The target was the bacterial putative translation initiation factor SUI1.

Target sequence: MSDDSLVYSTGSGRINQQKEKSITPSDGYARVRRETKGRKGKGVIVISGLGLDNKALKELAKKLKKTCGSGGSVVDETIEVQGDKRDVIQQVLEKAGFKVKFTGG

Starting nanobody (both chains numbered sequentially): QVQLQESGGGLVQPGGSLRLSCAASGSLSGITSTGWYRQDPGKGRELVALILRGGMELYAGSVKGRFTISRDNAKNTVYLEMSSLKPEDTAVYYCNARIQGPSGPLIQFWGQGTQVTVSS

Predicted structure:
Amino acid sequence: MSDDSLVYSTGSGRINQQKEKSITPSDGYARVRRETKGRKGKGVIVISGLGLDNKALKELAKKLKKTCGSGGSVVDETIEVQGDKRDVIQQVLEKAGFKVKFTGG
Amino acid sequence: QVQLQESGGGLVQPGGSLRLSCAASGSLSGITSTGWYRQDPGKGRELVALILRGGMELYAGSVKGRFTISRDNAKNTVYLEMSSLKPEDTAVYYCNARIQGPSGPLIQFWGQGTQVTVSS
């Protein structure tokens, strides 16, 4: 549940934007990792660090799934896309304006 | 410091159209997204549309095909063209910007809101 960063207040000017309780802070990088544990196929690509709320993540996930031609979902503050199309996902994220880091291999 | 100023709200009949504007000023480097959320009384803010730094547009399902977000970088202004308006689009519309500093956290800024009322 997000904080009340909205209601006021221009008194000090900083109160209304300092806390984003419903969105995990980001360092400016989308983090992309491949997860094959327990998978027989190509696994999933897990994307984190996007700095978007859940509804925005669902809409971005729709675009990623369509581009990859595969299933996927939003889990917590991550997007999971089935398969191994890491390079396609990177291109979409970069076109959206994210810097991309591969983590975990 | 970022200031966001919305304009363009008002009263309109069902099926009508409005254009919202959000002018941004202040220290605008590092913007990762700009867009609109809306809020009914007593409820949380709901996504309407975002334009990401690279130009990708995201829309809530309830407005897709009826609303269009666009950006004029020269004026630091984001627009929401709303058409085929329905009574359920009645809400306060808030401009939102997300900014990532070079080494700092993501910070979210909100405007004061502009009322849109769709009623016969």

All structures and binding effects are computed predictions; nothing was measured.

Trial 1 made R53Q and L58R in CDR2. Arg53 had grazed target Ala96 and Gly97, while Leu58 lay against the target's helical Glu59, Leu60 and Lys63. With both substitutions, the complex was predicted to be far less stable, and the starting design remained the parent. The variant could not be placed reliably. A positive charge may fit poorly beside target Leu60 and Lys63, though R53Q could also have contributed.

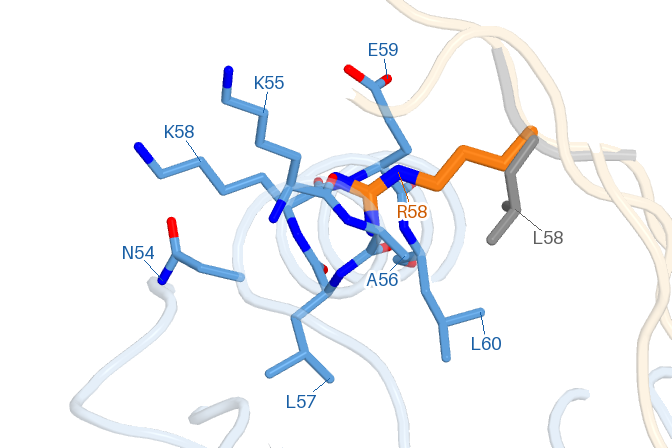
L58R overlaid on the parent's pose near target Ala56, Glu59 and Leu60, with the old side chain gray, the new one orange and the target blue. Throughout, dashed lines are the polar contacts of just the one model drawn; the description keeps to bonds found in a majority of the models.

Trial 2 combined T32I in CDR1 with Q100R in CDR3. Thr32 had no consistent partner, and Gln100 hydrogen-bonded to the backbone of target Ser26. The variant was predicted to bind far more avidly and became the parent. The binder repositioned, with Ile32 against target Gly51 and Arg100 hydrogen-bonded to target Thr24, while binder Arg98 lost its salt bridge to target Asp53. Glycine leaves its backbone exposed, which plausibly suited a nonpolar cover such as isoleucine, but neither substitution was tested alone.

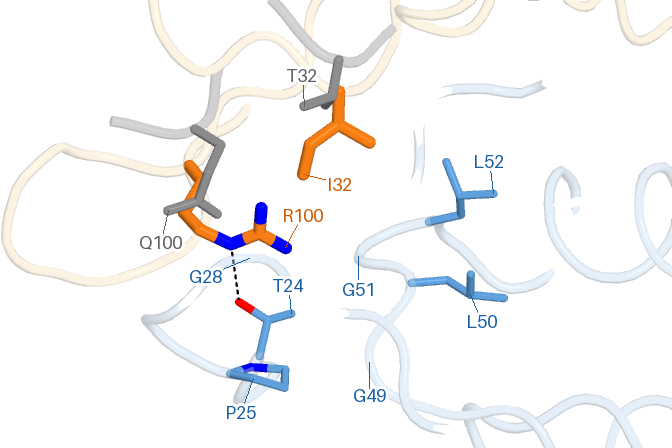
T32I and Q100R near target Thr24, Gly51 and Leu52.

Trial 3 shortened two side chains through I32V and L52A. Binder Ile32 had touched target Gly51, and binder Leu52 target Ala96. Swapping in the pair left a much weaker predicted binder, so it was dropped. No dependable binding mode emerged, perhaps because two nonpolar supports were trimmed at once.

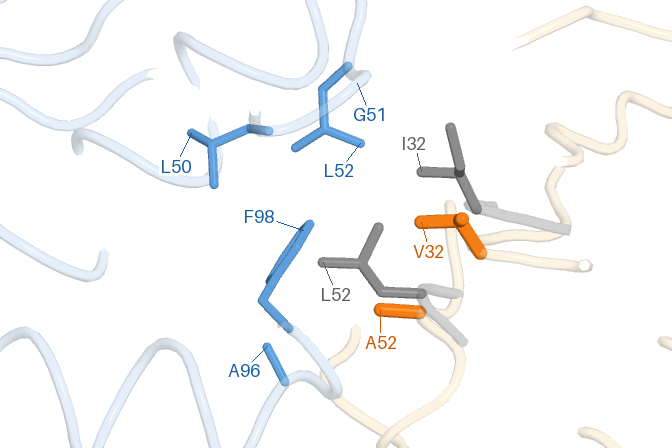
I32V and L52A near target Gly51, Ala96 and Phe98.

Trial 4 paired S33A in CDR1 with L58W. Ser33 had only brushed target Leu52, and Leu58 still rested on the target helix. According to the structural model, the pair greatly decreased binding, and the parent stayed. The variant's placement was uncertain. Tryptophan may have been too bulky for the site, though an effect of S33A could not be excluded.

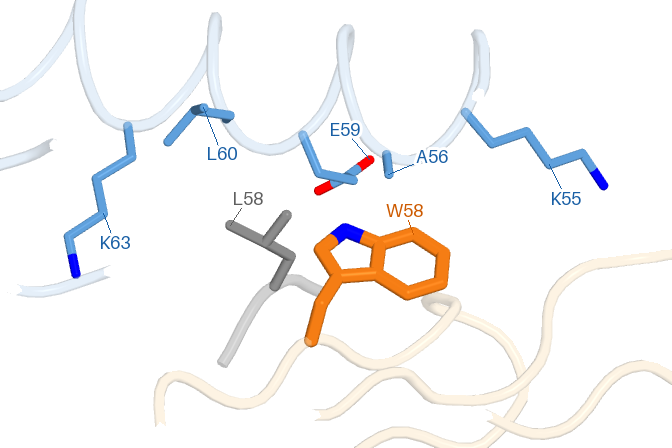
L58W near target Glu59, Leu60 and Lys63.

Trial 5 introduced L106R and F109Y in CDR3. Leu106 had touched target Gly51 and shared a backbone hydrogen bond with target Glu20; Phe109 lay against target Gln17. The pair seemed to leave predicted affinity intact and was not adopted. Those contacts survived, and Arg106 added salt bridges to target Glu20 and Glu77 and hydrogen bonds to target Ser22 and Gly51. The cost of stripping water from charged groups may have cancelled their benefit.

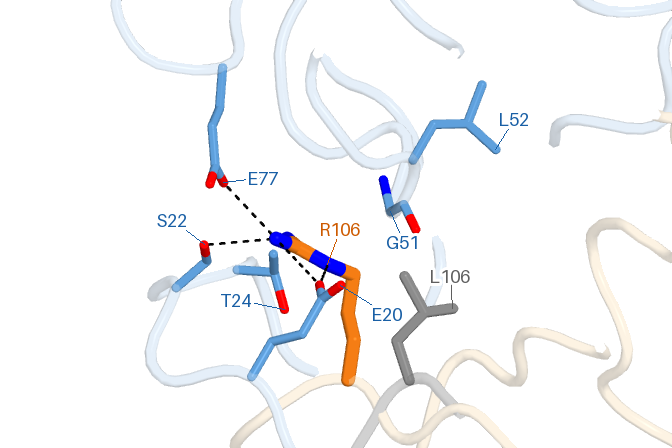
L106R near target Glu20, Ser22 and Glu77.

Trial 6 made L58I and L106H, replacing the leucines at the target helix and at target Glu20 and Gly51, respectively. Set against the parent, predicted binding was far worse, and the variant was discarded. No trustworthy complex was obtained. Isoleucine branches closer to the backbone than leucine, so shape might matter at position 58, but the histidine could equally have been responsible.

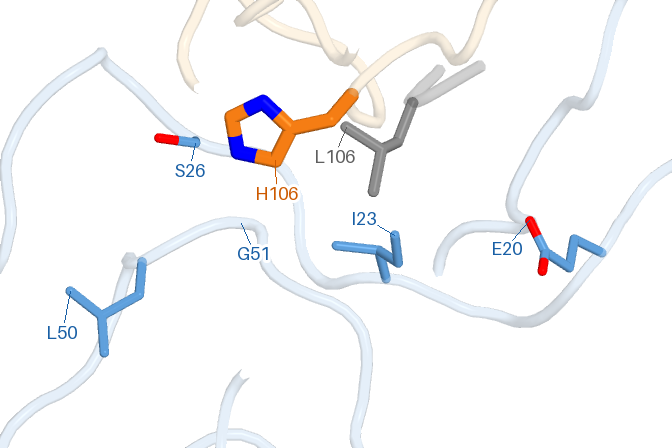
L106H near target Glu20, Leu50 and Gly51.

Trial 7 tested R100Q and I107L in CDR3. Arg100 had hydrogen-bonded to target Thr24, and Ile107 touched target Gln17. With these substitutions the complex was expected to be about as stable as before, so the parent stood. In an adjusted orientation, Gln100 lay against Thr24 without the hydrogen bond, and Leu107 kept the Gln17 contact. Tolerating this reversion suggested that Ile32 had supplied much of the gain in trial 2, although I107L clouded the comparison.

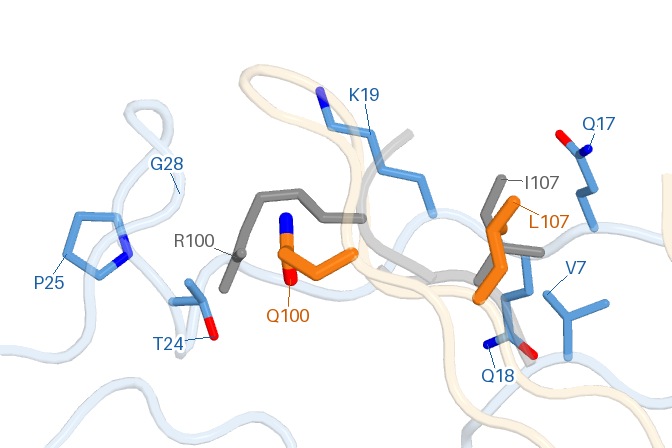
R100Q and I107L near target Gln17 and Thr24.

Trial 8 made R98N and Q108D in CDR3. Arg98 had formed a salt bridge with target Glu20, hydrogen-bonded to the target's Gly51 backbone and touched its Leu52 and Asp53. Gln108 hydrogen-bonded to target Gln18 and Glu20. The variant was predicted to bind far less avidly and was set aside. The binder moved, Asn98 scarcely reached Gly51, and Asp108 had no lasting partner. Asparagine probably lacked the length and charge to replace arginine here.

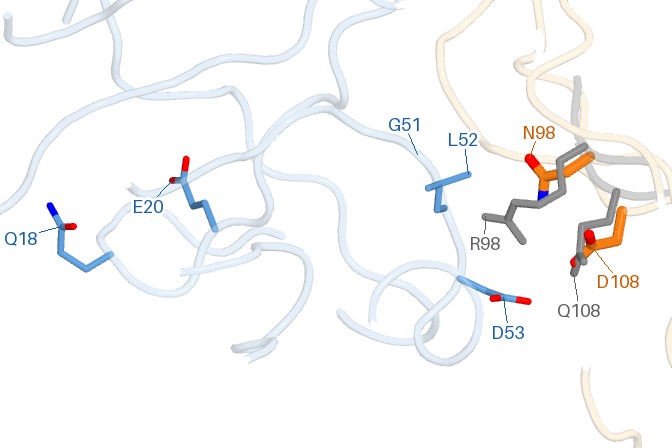
R98N and Q108D near target Glu20, Gly51 and Asp53.

Trial 9 paired Q108D with G54L in CDR2. Gln108 still engaged target Gln18 and Glu20, while Gly54 offered only a backbone hydrogen bond to target Ala96. Swapping in the pair gave a stronger predicted binder, which became the parent. Leu54 kept that bond and covered target Lys95, Ala96 and Gly97. As the binder resettled, its Arg53 gained a backbone bond to Ala96 and its Arg100 one to the target's Gly49 backbone. Asp108 merely skimmed target Lys19, and the contacts with target Gln17 and the Arg98 salt bridge disappeared. New nonpolar coverage at the helix end was the likelier cause of the gain, though it was not isolated.

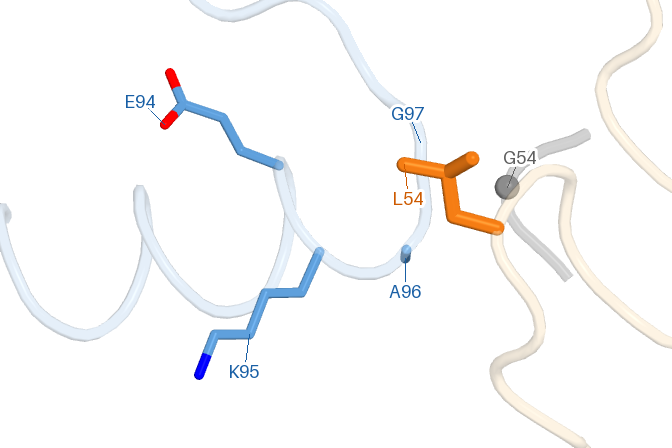
G54L near target Lys95, Ala96 and Gly97.

Trial 10 combined I32V with G104D in CDR3. Ile32 now touched target Gly51 and Phe98, and the Gly104 backbone hydrogen-bonded to target Thr24. According to the model, the pair decreased binding, and it was not kept. In a displaced binder, Val32 only grazed target Leu50, Gly51 and Leu52, while Asp104 lost the Thr24 bonds and sat near target Ser26 and Asp27. Valine's shorter reach or repulsion between the aspartates could explain the decline.

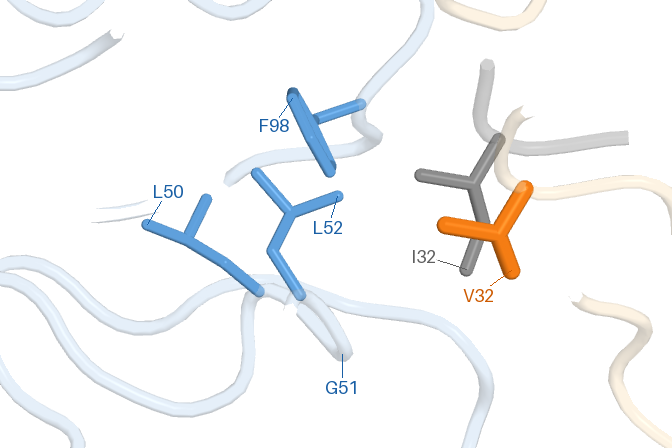
I32V near target Gly51, Leu52 and Phe98.

Trial 11 introduced R98F and D108N. Arg98 had hydrogen-bonded to the target's Gly51 backbone, and Asp108 lay at the fringe by target Lys19. The pair seemed to diminish predicted affinity sharply, leaving the parent in place. The binder shifted, with Phe98 against target Gly51 and Leu52 and Asn108 just reaching target Gln18. A phenyl ring cannot donate the lost hydrogen bond, and its packing apparently did not compensate.

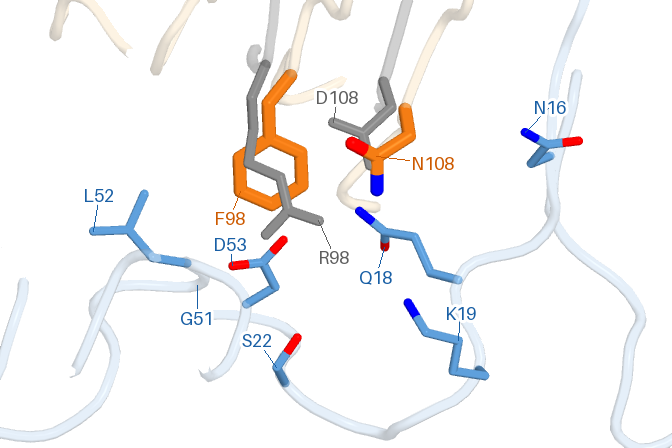
R98F and D108N near target Gln18, Gly51 and Leu52.

Trial 12 made L50K and L58G in CDR2. Binder Leu50 had lightly touched target Ala56, and Leu58 met target Glu59, Leu60 and Lys63. Relative to the parent, computed binding was far worse, and neither was retained. The model found no convincing placement. Glycine removed the side chain facing the helix, while lysine may have put a charge in a partly buried spot.

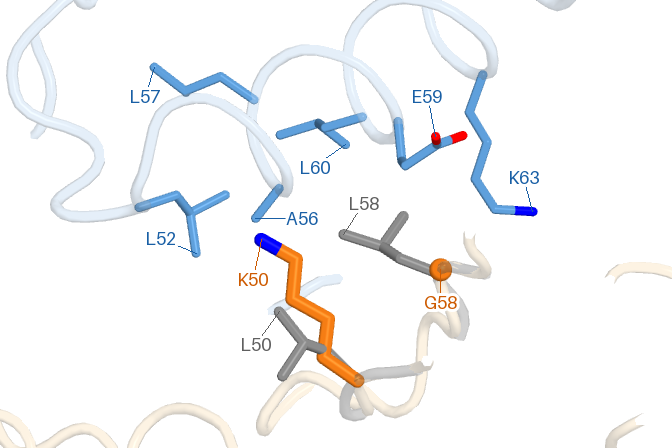
L50K and L58G overlaid on the parent's pose near target Ala56, Leu60 and Lys63.

Trial 13 tested R100W and G104H. Both old residues had hydrogen-bonded to target Thr24, and Arg100 also reached target Gly28, Gly49 and Leu50. With both changed, the modelled complex was about as stable as before, and the parent was retained. The binder reoriented so that both rings met target Ser26, with Trp100 also against target Gly51. Ring packing may have offset the missing hydrogen bonds.

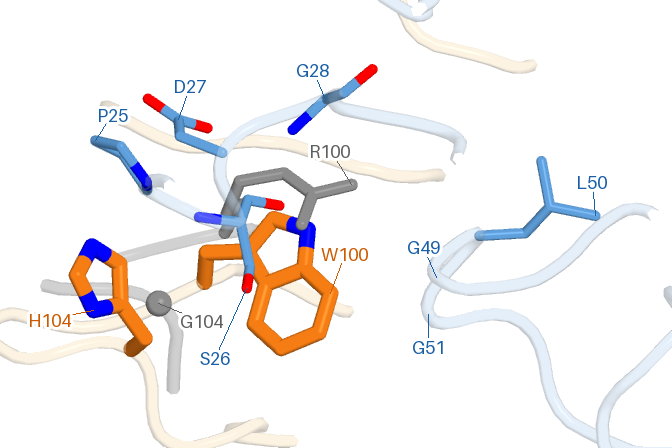
R100W and G104H near target Ser26 and Gly51.

Trial 14 made G104S and I107A. Gly104 had bonded to target Thr24, whereas Ile107 no longer had a regular partner. The variant was expected to bind about as well as the parent and was not carried forward. Neither new residue held a contact, suggesting that the Gly104 hydrogen bonds were dispensable.

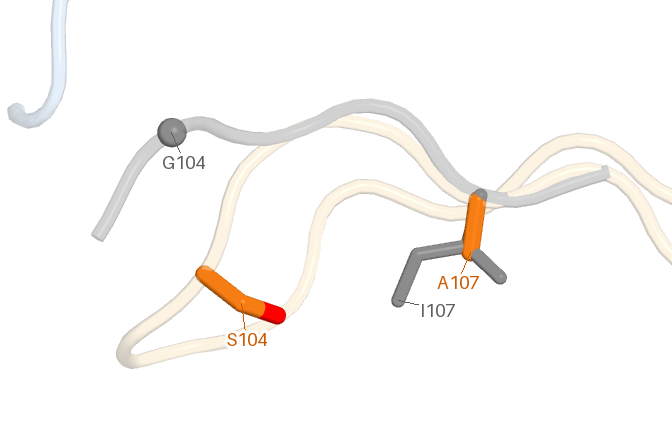
G104S and I107A with the parent overlaid on the new pose and no target residue close enough to draw.

Trial 15 paired L54N with Y59F in CDR2. Leu54 had covered target Lys95, Ala96 and Gly97, and Tyr59 brushed target Glu59. Swapping these in left a much weaker predicted binder, which was dropped. The binder moved, and Asn54 kept the backbone bond and its contacts with Ala96 and Gly97 but lost Lys95. Phe59 remained peripheral. This fitted a preference for nonpolar bulk against the lysine's hydrocarbon stem, although Y59F may have contributed.

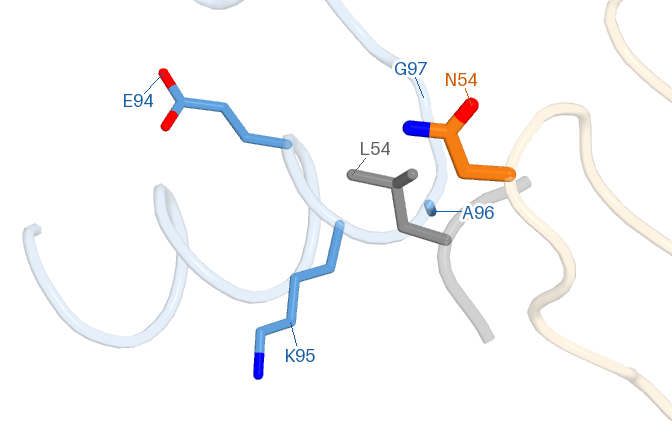
L54N near target Lys95, Ala96 and Gly97.

Trial 16 introduced R98T and R100P. Between them, the arginines had hydrogen-bonded to target Thr24 and the backbone of target Gly49, Leu50 and Gly51. According to the model, binding decreased greatly, so the parent stayed. In the altered complex, Thr98 hardly met Gly51 and Pro100 had no stable contact. Both were probably too short to reach that loop, and proline may also have distorted CDR3.

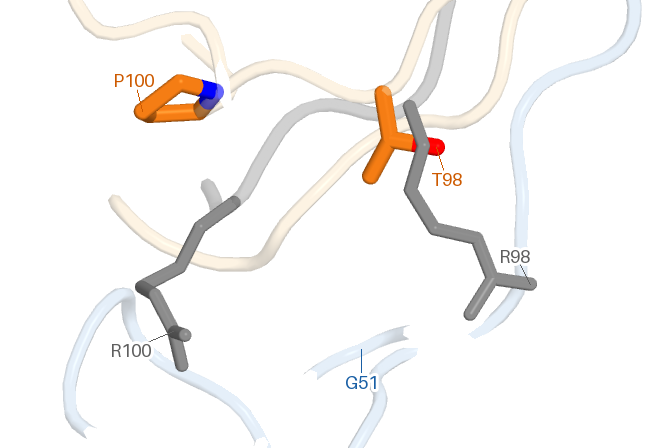
R98T and R100P near target Gly51, with the parent overlaid on the new pose.

Trial 17 made R98L and L106Y. Arg98 had bonded to target Gly51, and Leu106 lay against target Ser22, Thr24 and Gly51. The pair seemed to cut predicted affinity severely and was discarded. No reliable arrangement was found. Like the other replacements at position 98, leucine lacked arginine's long, charged hydrogen-bond donor, though tyrosine might also have crowded the loop.

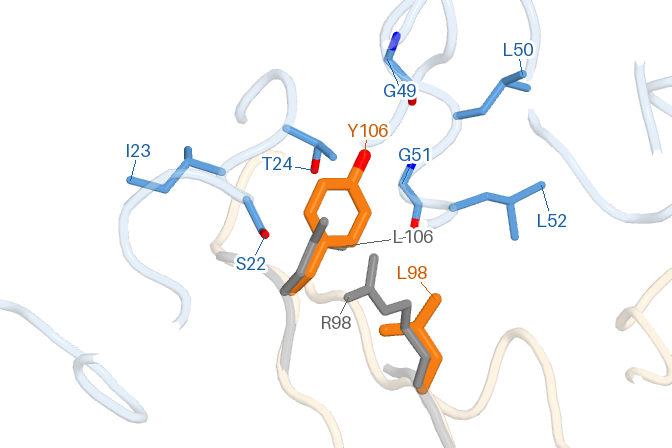
R98L and L106Y overlaid on the parent's pose near target Ser22, Thr24 and Gly51.

Trial 18 combined M56W in CDR2 with L106Q. Met56 had touched target Leu60, Lys63 and Ala96, and Leu106 target Ser22, Thr24 and Gly51. Against the parent, predicted binding was far worse, and the pair was rejected. Trp56 additionally reached target Val92 and Lys95, but binder Arg53 lost its backbone bond to Ala96. Gln106 hydrogen-bonded to Gly51 while giving up Ser22 and Thr24. These mixed changes did not clearly explain so large a drop.

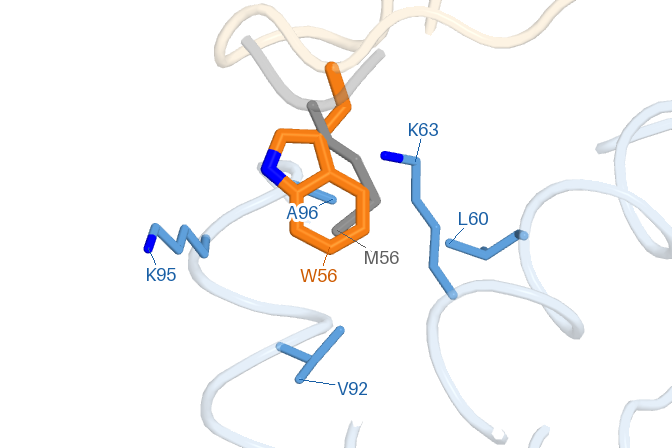
M56W near target Leu60, Val92 and Ala96.

The best design came from trial 9 and carried T32I, G54L, Q100R and Q108D. It had a confidently modelled interface and was predicted to bind far better than the start.

Final sequence: QVQLQESGGGLVQPGGSLRLSCAASGSLSGIISTGWYRQDPGKGRELVALILRLGMELYAGSVKGRFTISRDNAKNTVYLEMSSLKPEDTAVYYCNARIRGPSGPLIDFWGQGTQVTVSS

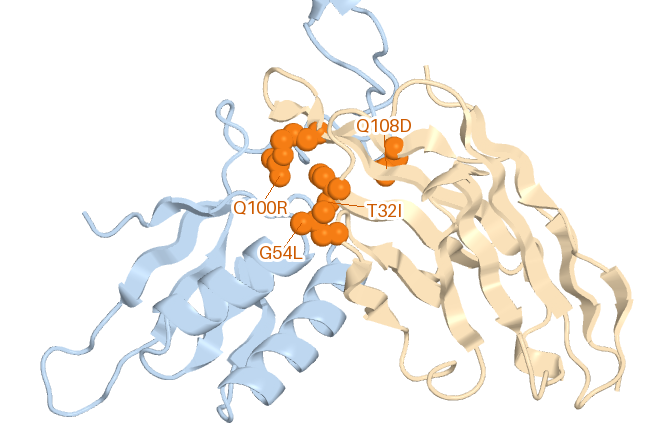
The final complex, with the target pale blue, the binder pale orange and side chains differing from the start as orange spheres.

For this target, the predictions favor nonpolar side chains of moderate size on its helices and hydrogen-bond donors at its Gly49–Gly51 loop. In CDR2, binder Leu52 and Leu54 cover the area around target Ala96, while Met56 and Leu58 meet target Leu60 and Lys63. In CDR1, Ile32 spans target Gly51 and Phe98, and in CDR3, Arg98 bonds to the Gly51 backbone. Framework Tyr37 and Leu47 touch target Asp53 and Lys55, but were never varied.

Because substitutions came in pairs, individual roles remain inferences. The predictions argue against replacing binder Arg98 or Leu58, shortening Ile32 or Leu52, making position 54 polar, or enlarging Met56. Binder positions 100, 104, 107 and 109 accepted some variety, although variants with Pro100 or Asp104 fared worse. Position 106 tolerated arginine in place of leucine, whereas histidine, tyrosine and glutamine appeared only in much weaker predicted binders. Extra salt bridges there brought no computed gain, so the predictions favor close nonpolar fit over simply adding polar contacts.